Designing a Minibinder Against a Helix-Turn-Helix Regulator

The target was a helix-turn-helix transcriptional regulator from Roseobacteraceae.

Target sequence: MKPIRSTSDLSAFLRITRQQKGWTQAQLGERAGVAEKHVNRIENGANEPRISTVIALLAALGFELMAQETGADASIGQSVEDLF

Starting binder sequence: SKLRFRIWYDTKDGVKESEATLKKSEESAEVVLEDGSTVRVFKRDNRLMREVNGEEAVLELPSKPKDGKYTFGLSYTDKDGNTAVMVVELEPVN

Predicted complex (target, then binder):
Amino acid sequence: MKPIRSTSDLSAFLRITRQQKGWTQAQLGERAGVAEKHVNRIENGANEPRISTVIALLAALGFELMAQETGADASIGQSVEDLF
Amino acid sequence: SKLRFRIWYDTKDGVKESEATLKKSEESAEVVLEDGSTVRVFKRDNRLMREVNGEEAVLELPSKPKDGKYTFGLSYTDKDGNTAVMVVELEPVN
């Protein structure tokens, strides 16, 4: 698995996830308490957001910020039979 | 029963969606994105795996679904060698 490792990866994740939900930048901003222009700049990589802003945007999208130790295969994948 | 995968990814014309389905009886499923990137999902050692443009990894899922779906992001190397992101929604269906 390749985790998100850059601000450009984060910007892409936010943009793609917002569109997956069918939301406009204005709607994401409203839910997250972030001005629409700020959402736009963050998604386009024109602005490096504060961590608090990232957490708010992720929370509005239904996600949490997590940290994983590098080089560790800490995740044991779910049994494929349990998914069906 | 089967697993439905919906994939959102960037293109020059905006974010696009693709879909693939993996039946319980099948070993793999594949979708080709607009840029020619291949996304394959397959079983190995009772684990769900993914291969994007020849790069394999365990498909890491959230520990619990929300509304019957697992939604997660992953990064991959596209056909041009650039890092890209896709958002995946996995849903068990009939």
């Amino acid at each position: 698995m390749k985790p998100i490792r850059s601000t450009s990866d984060l910007s892409a994740f936010l943009r793609i996830t917002r569109q997956q939900k069918g939301w406009t930048q204005a709607q994401l901003g409203e839910r997250a308490g972030v001005a629409e222009k700020h959402v736009n700049r963050i998604e386009n990589g024109a602005n490096e957001p504060r961590i608090s802003t990232v957490i708010a945007l992720l929370a509005a999208l239904g996600f949490e910020l997590m940290a994983q130790e590098t080089g560790a295969d800490a995740s044991i994948g779910q049994s494929v039979e349990d998914l069906f | 029963s089967k697993l439905r995968f919906r994939i959102w990814y960037d293109t020059k014309d905006g974010v696009k969606e693709s879909e693939a389905t993996l039946k319980k009886s099948e070993e793999s499923a594949e979708v080709v994105l607009e840029d020619g990137s291949t996304v394959r999902v397959f079983k190995r050692d009772n684990r769900l795996m993914r291969e994007v443009n020849g790069e394999e990894a365990v498909l890491e899922l959230p520990s619990k679904p929300k509304d019957g779906k697992y939604t997660f992001g992953l990064s991959y190397t596209d056909k041009d060698g650039n890092t890209a992101v896709m958002v995946v929604e996995l849903e068990p269906v009939n």

All structures and outcomes here were computed from models of the binding interface, not measured.

1. Introduced into the starting binder, Asn46 to Ser and Glu60 to Ile were a neutral change for predicted binding. Both were loop swaps. Ser46 kept the backbone hydrogen bond with target Val80 but lost the hydrogen bond to target Ser79. Ile60 removed a negative charge near target Asp73 and added packing against target Ile76. Loss and gain may have cancelled, and the starting design remained the running best.

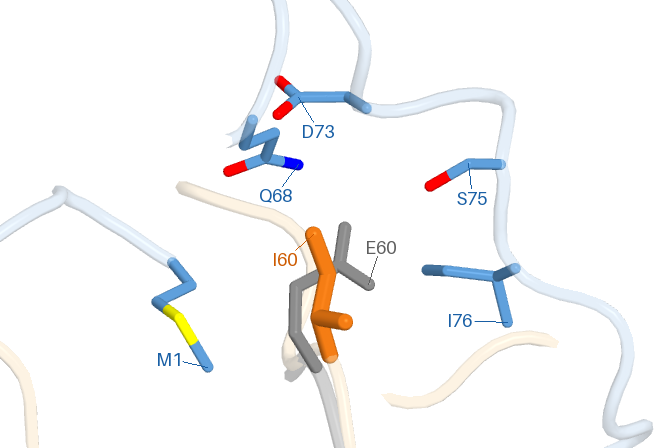
Glu60 to Ile, with the old side chain gray, the new one orange, and target residues including Met1, Asp73 and Ile76 blue. These views use one predicted model apiece and draw its polar contacts as dashes; only those that persist from model to model count as bonds in the text.

2. Asp10 to Ser, Leu61 to Val, Tyr70 to Glu and Val87 to Ala — predicted call: worse. The variant could not be placed reliably on the target. Previously, binder Asp10 had formed a salt bridge with target Arg15, Leu61 and Tyr70 had covered target Leu83, and Val87 had rested on the target's helical Phe13 and Ile16. Smaller or charged side chains plausibly covered these hydrophobic residues less well.

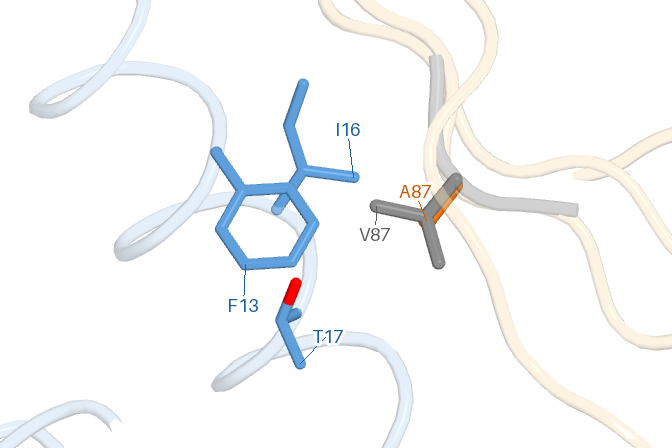
Val87 to Ala, laid onto the earlier design's pose, with target Phe13, Ile16 and Thr17.

3. Trp8 to Val, Tyr70 to Gln and Val87 to Ile seemed to diminish predicted affinity. The binder's strands lost the ring of Trp8, which had met target Gln20, and that of Tyr70, which had met target Leu83. Losing broad aromatic surfaces may have mattered, but the new binding arrangement was uncertain.

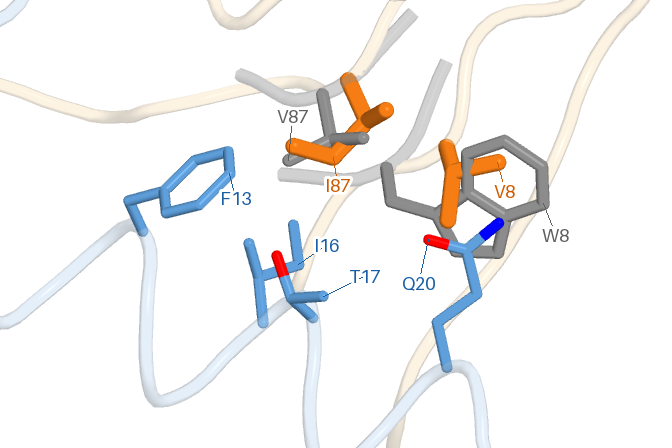
Val87 to Ile and Trp8 to Val, with target Phe13, Ile16, Thr17 and Gln20.

4. Introduced together, Ala57 to Val, Thr71 to Val, Ser75 to Gln and Val85 to Phe were a setback for predicted binding. Binder Val85 had nestled against target Asp9, Ala12, Phe13 and Ile16, while binder Ser75 had hydrogen-bonded to the backbone of target Lys2 and Pro3. Larger side chains may have crowded these close fits, though no dependable structure emerged to show it.

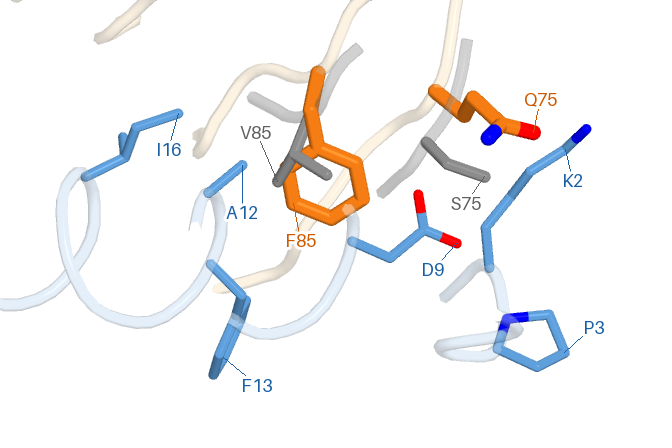
Val85 to Phe and Ser75 to Gln, with target Lys2, Pro3, Asp9, Ala12, Phe13 and Ile16.

5. Asn46 to Pro, Arg47 to Tyr and Glu89 to Thr — computed call: worse. Binder Asn46 had shared a backbone hydrogen bond with target Val80, Arg47 had lain against target Ile76 and Gly77, and Glu89 had only grazed target Gln20. Proline lacks a backbone amide hydrogen and restricts loop shape, so it may have disturbed that bond. The new contacts were unresolved.

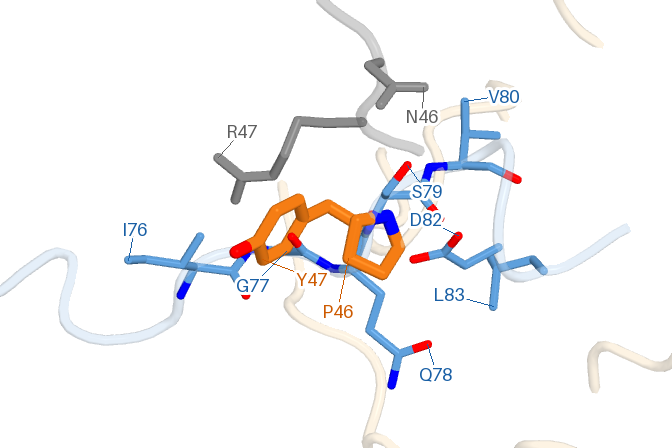
Arg47 to Tyr and Asn46 to Pro, laid onto the earlier design's pose, with target Ile76, Gly77, Ser79 and Val80.

6. Ser1 to Arg, Asp10 to Asn and Leu48 to Met appeared to lower modelled affinity. Neutral asparagine could not replace the binder's salt bridge to target Arg15, and flexible methionine may have fitted target Val80 and Leu83 less neatly than Leu48 had. Without a trustworthy model of the complex, both explanations stayed tentative.

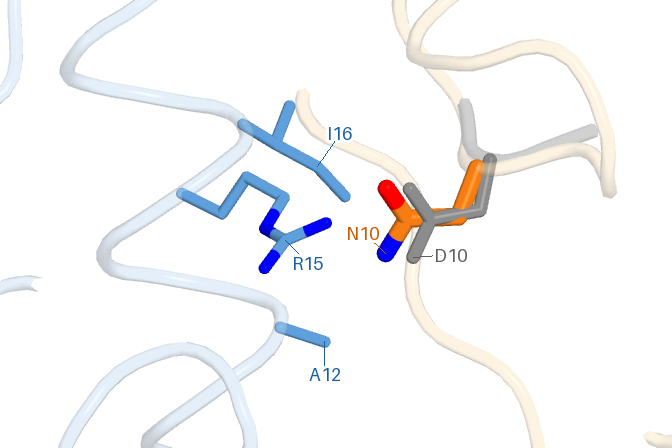
Asp10 to Asn, with target Ala12, Arg15 and Ile16.

7. Introduced into the binder's loops, Asn46 to Asp, Glu60 to Asn and Leu61 to Trp were an improvement for predicted binding. Asp46 added hydrogen bonds to the backbone of target Val80 and Glu81, despite approaching the latter's negative charge. Asn60 removed the like charge near target Asp73 and reached target Ala74 and Ser75. Trp61 still covered target Gln78 and Leu83, adding contact with target Ser79 and a backbone hydrogen bond to Gln78. Together they probably gripped this target loop better, and the variant became the running best.

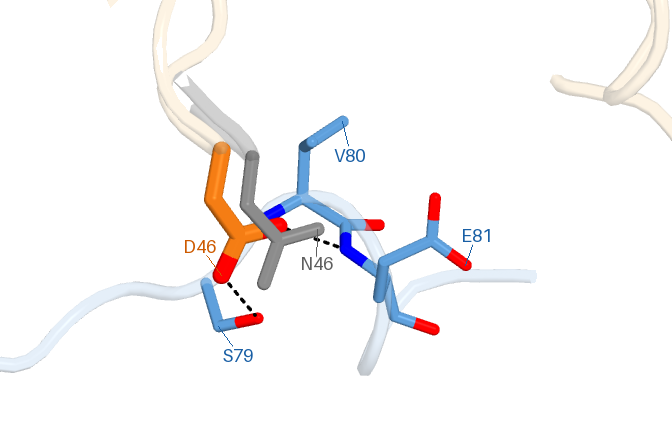
Asn46 to Asp, with target Ser79, Val80 and Glu81.

8. Asp10 to Tyr, Leu22 to Ile, Lys23 to Asn and Glu55 to Lys — predicted call: far worse. No reliable placement was found. Binder positions 22 and 23 had merely brushed target Phe84, but Asp10 and Glu55 had formed salt bridges with target Arg15 and Lys2, respectively. Removing both acids, and putting a positive charge in place of one, was the likeliest cause.

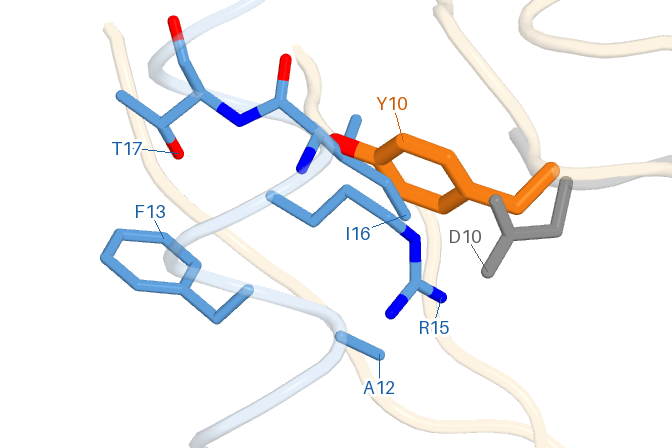
Asp10 to Tyr, laid onto the earlier design's pose, with target residues including Arg15 and Ile16.

9. Arg47 to Tyr, Arg50 to Asp and Leu74 to Asp seemed to diminish computed affinity. In the running best, Arg47 formed a salt bridge with target Asp73 and hydrogen-bonded to target Ser75, whereas tyrosine only skimmed them. Binder Asp50 lost contact with target Lys2, and binder Asp46 lost its added backbone bonds. A new hydrogen bond from Asp74 to the backbone of target Lys2 apparently did not compensate.

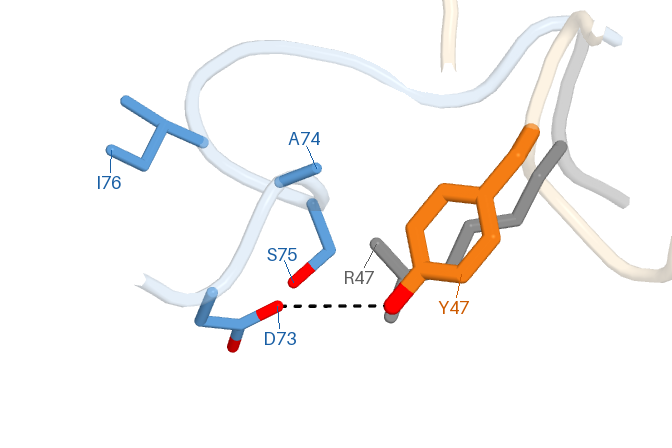
Arg47 to Tyr, with target Asp73, Ala74, Ser75 and Ile76.

10. Introduced into the running best, Tyr9 to His and Ala20 to Leu improved predicted binding and were carried forward. Binder position 9, on the first strand, hardly reached target Ile16 before or after, and position 20, on the second, made no consistent target contact. The contacts did not explain the gain.

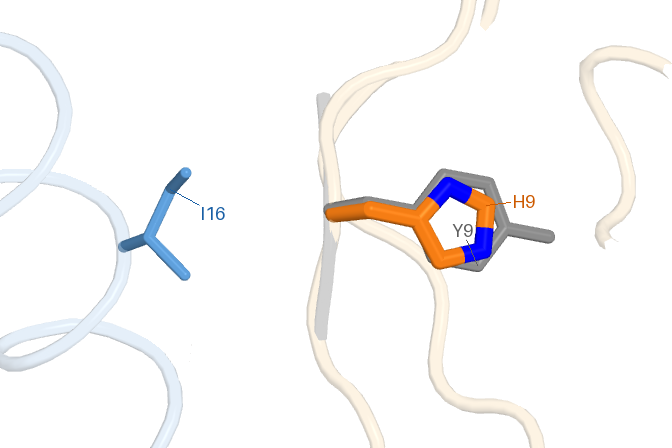
Tyr9 to His, with target Ile16.

11. Glu55 to Asp, Val58 to Ala and Leu74 to His — computed call: better. The shorter binder Asp55 kept the salt bridge to target Lys2 without packing against it. Ala58 gave up contact with target Ser75 but retained its backbone hydrogen bond with target Met1, against which His74 now settled. A better fit around the target's N-terminus may have been responsible, and all three swaps were kept.

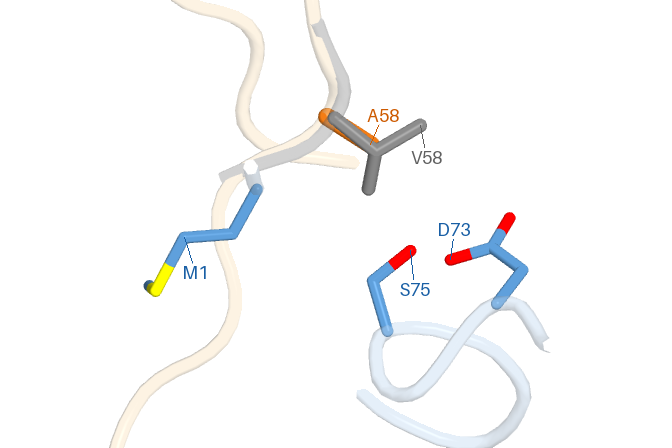
Val58 to Ala, with target Met1, Asp73 and Ser75.

12. Lys43 to Tyr, Ala58 to Val and Phe72 to Val appeared to reduce predicted affinity. Binder Tyr43 gained contact with target Val80, while binder Leu48 lost it. Target Met1 lost both the packing from binder Phe72 and the backbone bond with position 58, suggesting a looser hold on the N-terminus. Valine at 58 had made that bond earlier, so its loss probably depended on the surrounding residues.

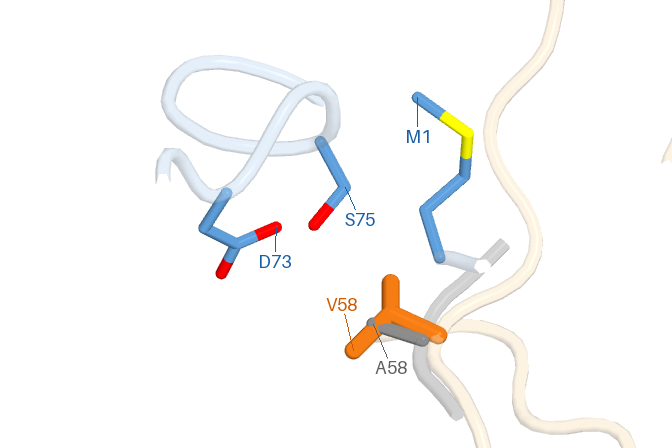
Ala58 to Val, with target Met1, Asp73 and Ser75.

13. Introduced together, Arg50 to Val, Leu59 to Phe and Val88 to Ile were an improvement for modelled binding and entered the running best. Val50 removed a positive charge near target Lys2, and Phe59, in a binder loop, packed against target Met1, which Ile88 touched lightly. Binder His74 also gained a hydrogen bond to the backbone of target Lys2. Less repulsion and a more hydrophobic setting for the methionine were plausible reasons.

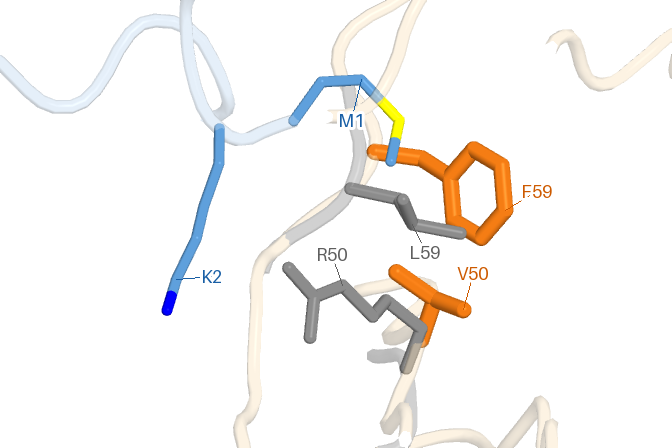
Leu59 to Phe and Arg50 to Val, with target Met1 and Lys2.

14. Trp61 to Phe, His74 to Leu and Val85 to Ile — predicted call: far worse. The smaller binder Phe61 no longer reached target Ser79 or Val80, and the backbone bond to target Gln78 disappeared. Binder positions 74 and 75 both lost hydrogen bonds to the backbone of target Lys2. Ile85 added contact with target Ile16, but weakening two separate anchors probably outweighed that.

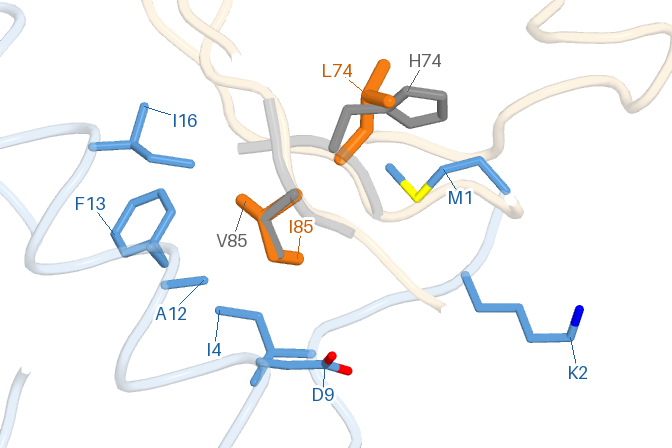
Val85 to Ile and His74 to Leu, with target residues including Met1, Lys2, Phe13 and Ile16.

15. Asp10 to Glu, Asp55 to Glu and Thr71 to Ala seemed to diminish expected affinity. The binder's longer acids kept their salt bridges to target Arg15 and Lys2 and even added packing, while Ala71 still met target Phe63. The contacts did not account for the decline, although longer, more flexible side chains generally cost more to hold still.

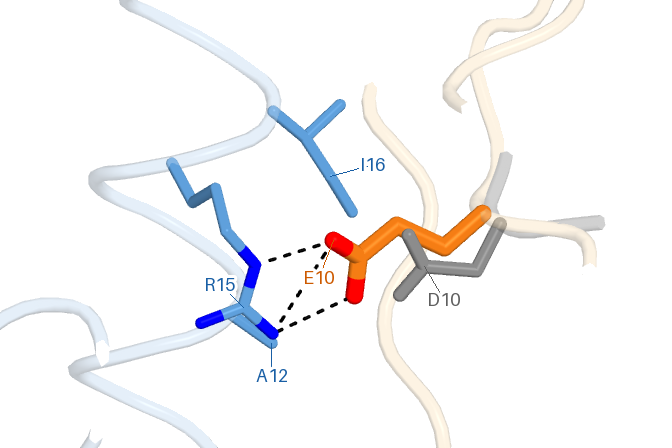
Asp10 to Glu, with target Ala12, Arg15 and Ile16.

16. Introduced into the running best, Lys24 to Met, Ser37 to Asp, Glu56 to Asp and Ala84 to Lys improved predicted binding and were retained. In its binder loop, Met24 lay against target Phe84 as lysine had, perhaps suiting the ring better as an uncharged partner. The other swapped residues made little or no target contact. Elsewhere, binder Ser1 gained packing with target Phe84, and binder Ala57 and Ser75 with target Lys2, while Asp46 lost its hydrogen bond to target Ser79. No single swap could be credited.

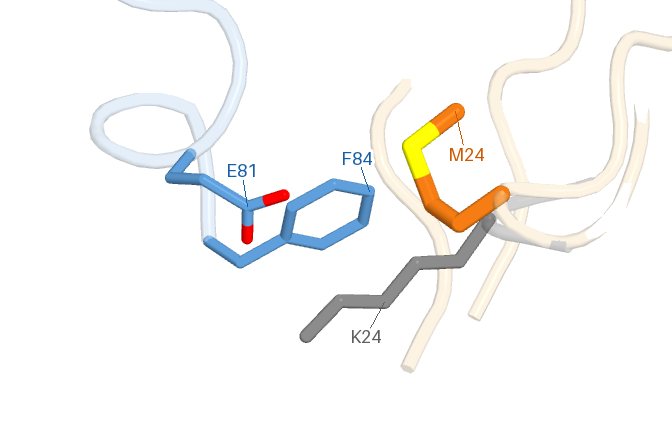
Lys24 to Met, with target Glu81 and Phe84.

Variant 16 was the overall best, with a confidently modelled interface and far better predicted binding than the start.

Final binder sequence: SKLRFRIWHDTKDGVKESELTLKMSEESAEVVLEDGDTVRVFKRDDRLMVEVNGDDAAFNWPSKPKDGKYTFGHSYTDKDGNTKVMVIELEPVN

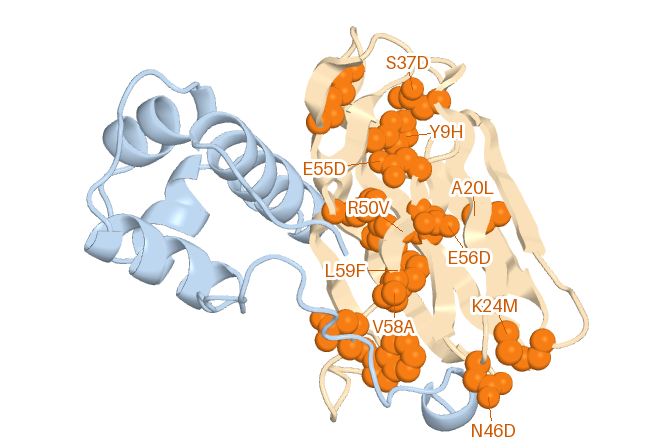
The whole final complex, with the target pale blue, the binder pale orange, and side chains that differ from the start as orange spheres.

At the target's N-terminus, the predictions favored surrounding Met1 with binder Val50, Phe59, Phe72 and His74, and pairing target Lys2 with a short acid at binder position 55. Binder Ala58, His74 and Ser75 secured the backbone of this segment through hydrogen bonds.

Along the target helix from Asp9 to Gln20, they favored binder Asp10 opposite target Arg15, compact valines at binder positions 15, 85 and 87, and the broad ring of Trp8 against target Gln20.

Toward the target's C-terminus, they favored binder Arg47 opposite target Asp73, with Asp46, a neutral Asn60 and a large Trp61 holding the adjoining loop. Binder Leu3, Met24, Leu48 and Tyr70 supplied hydrophobic cover for target Val80, Leu83 and Phe84.

The predictions disfavored variants that replaced binder Asp10 or Arg47, shrank interface aromatics, enlarged Val85, put proline at position 46, or placed positive charge near target Lys2. Because swaps always came in groups, each of these preferences remained an inference.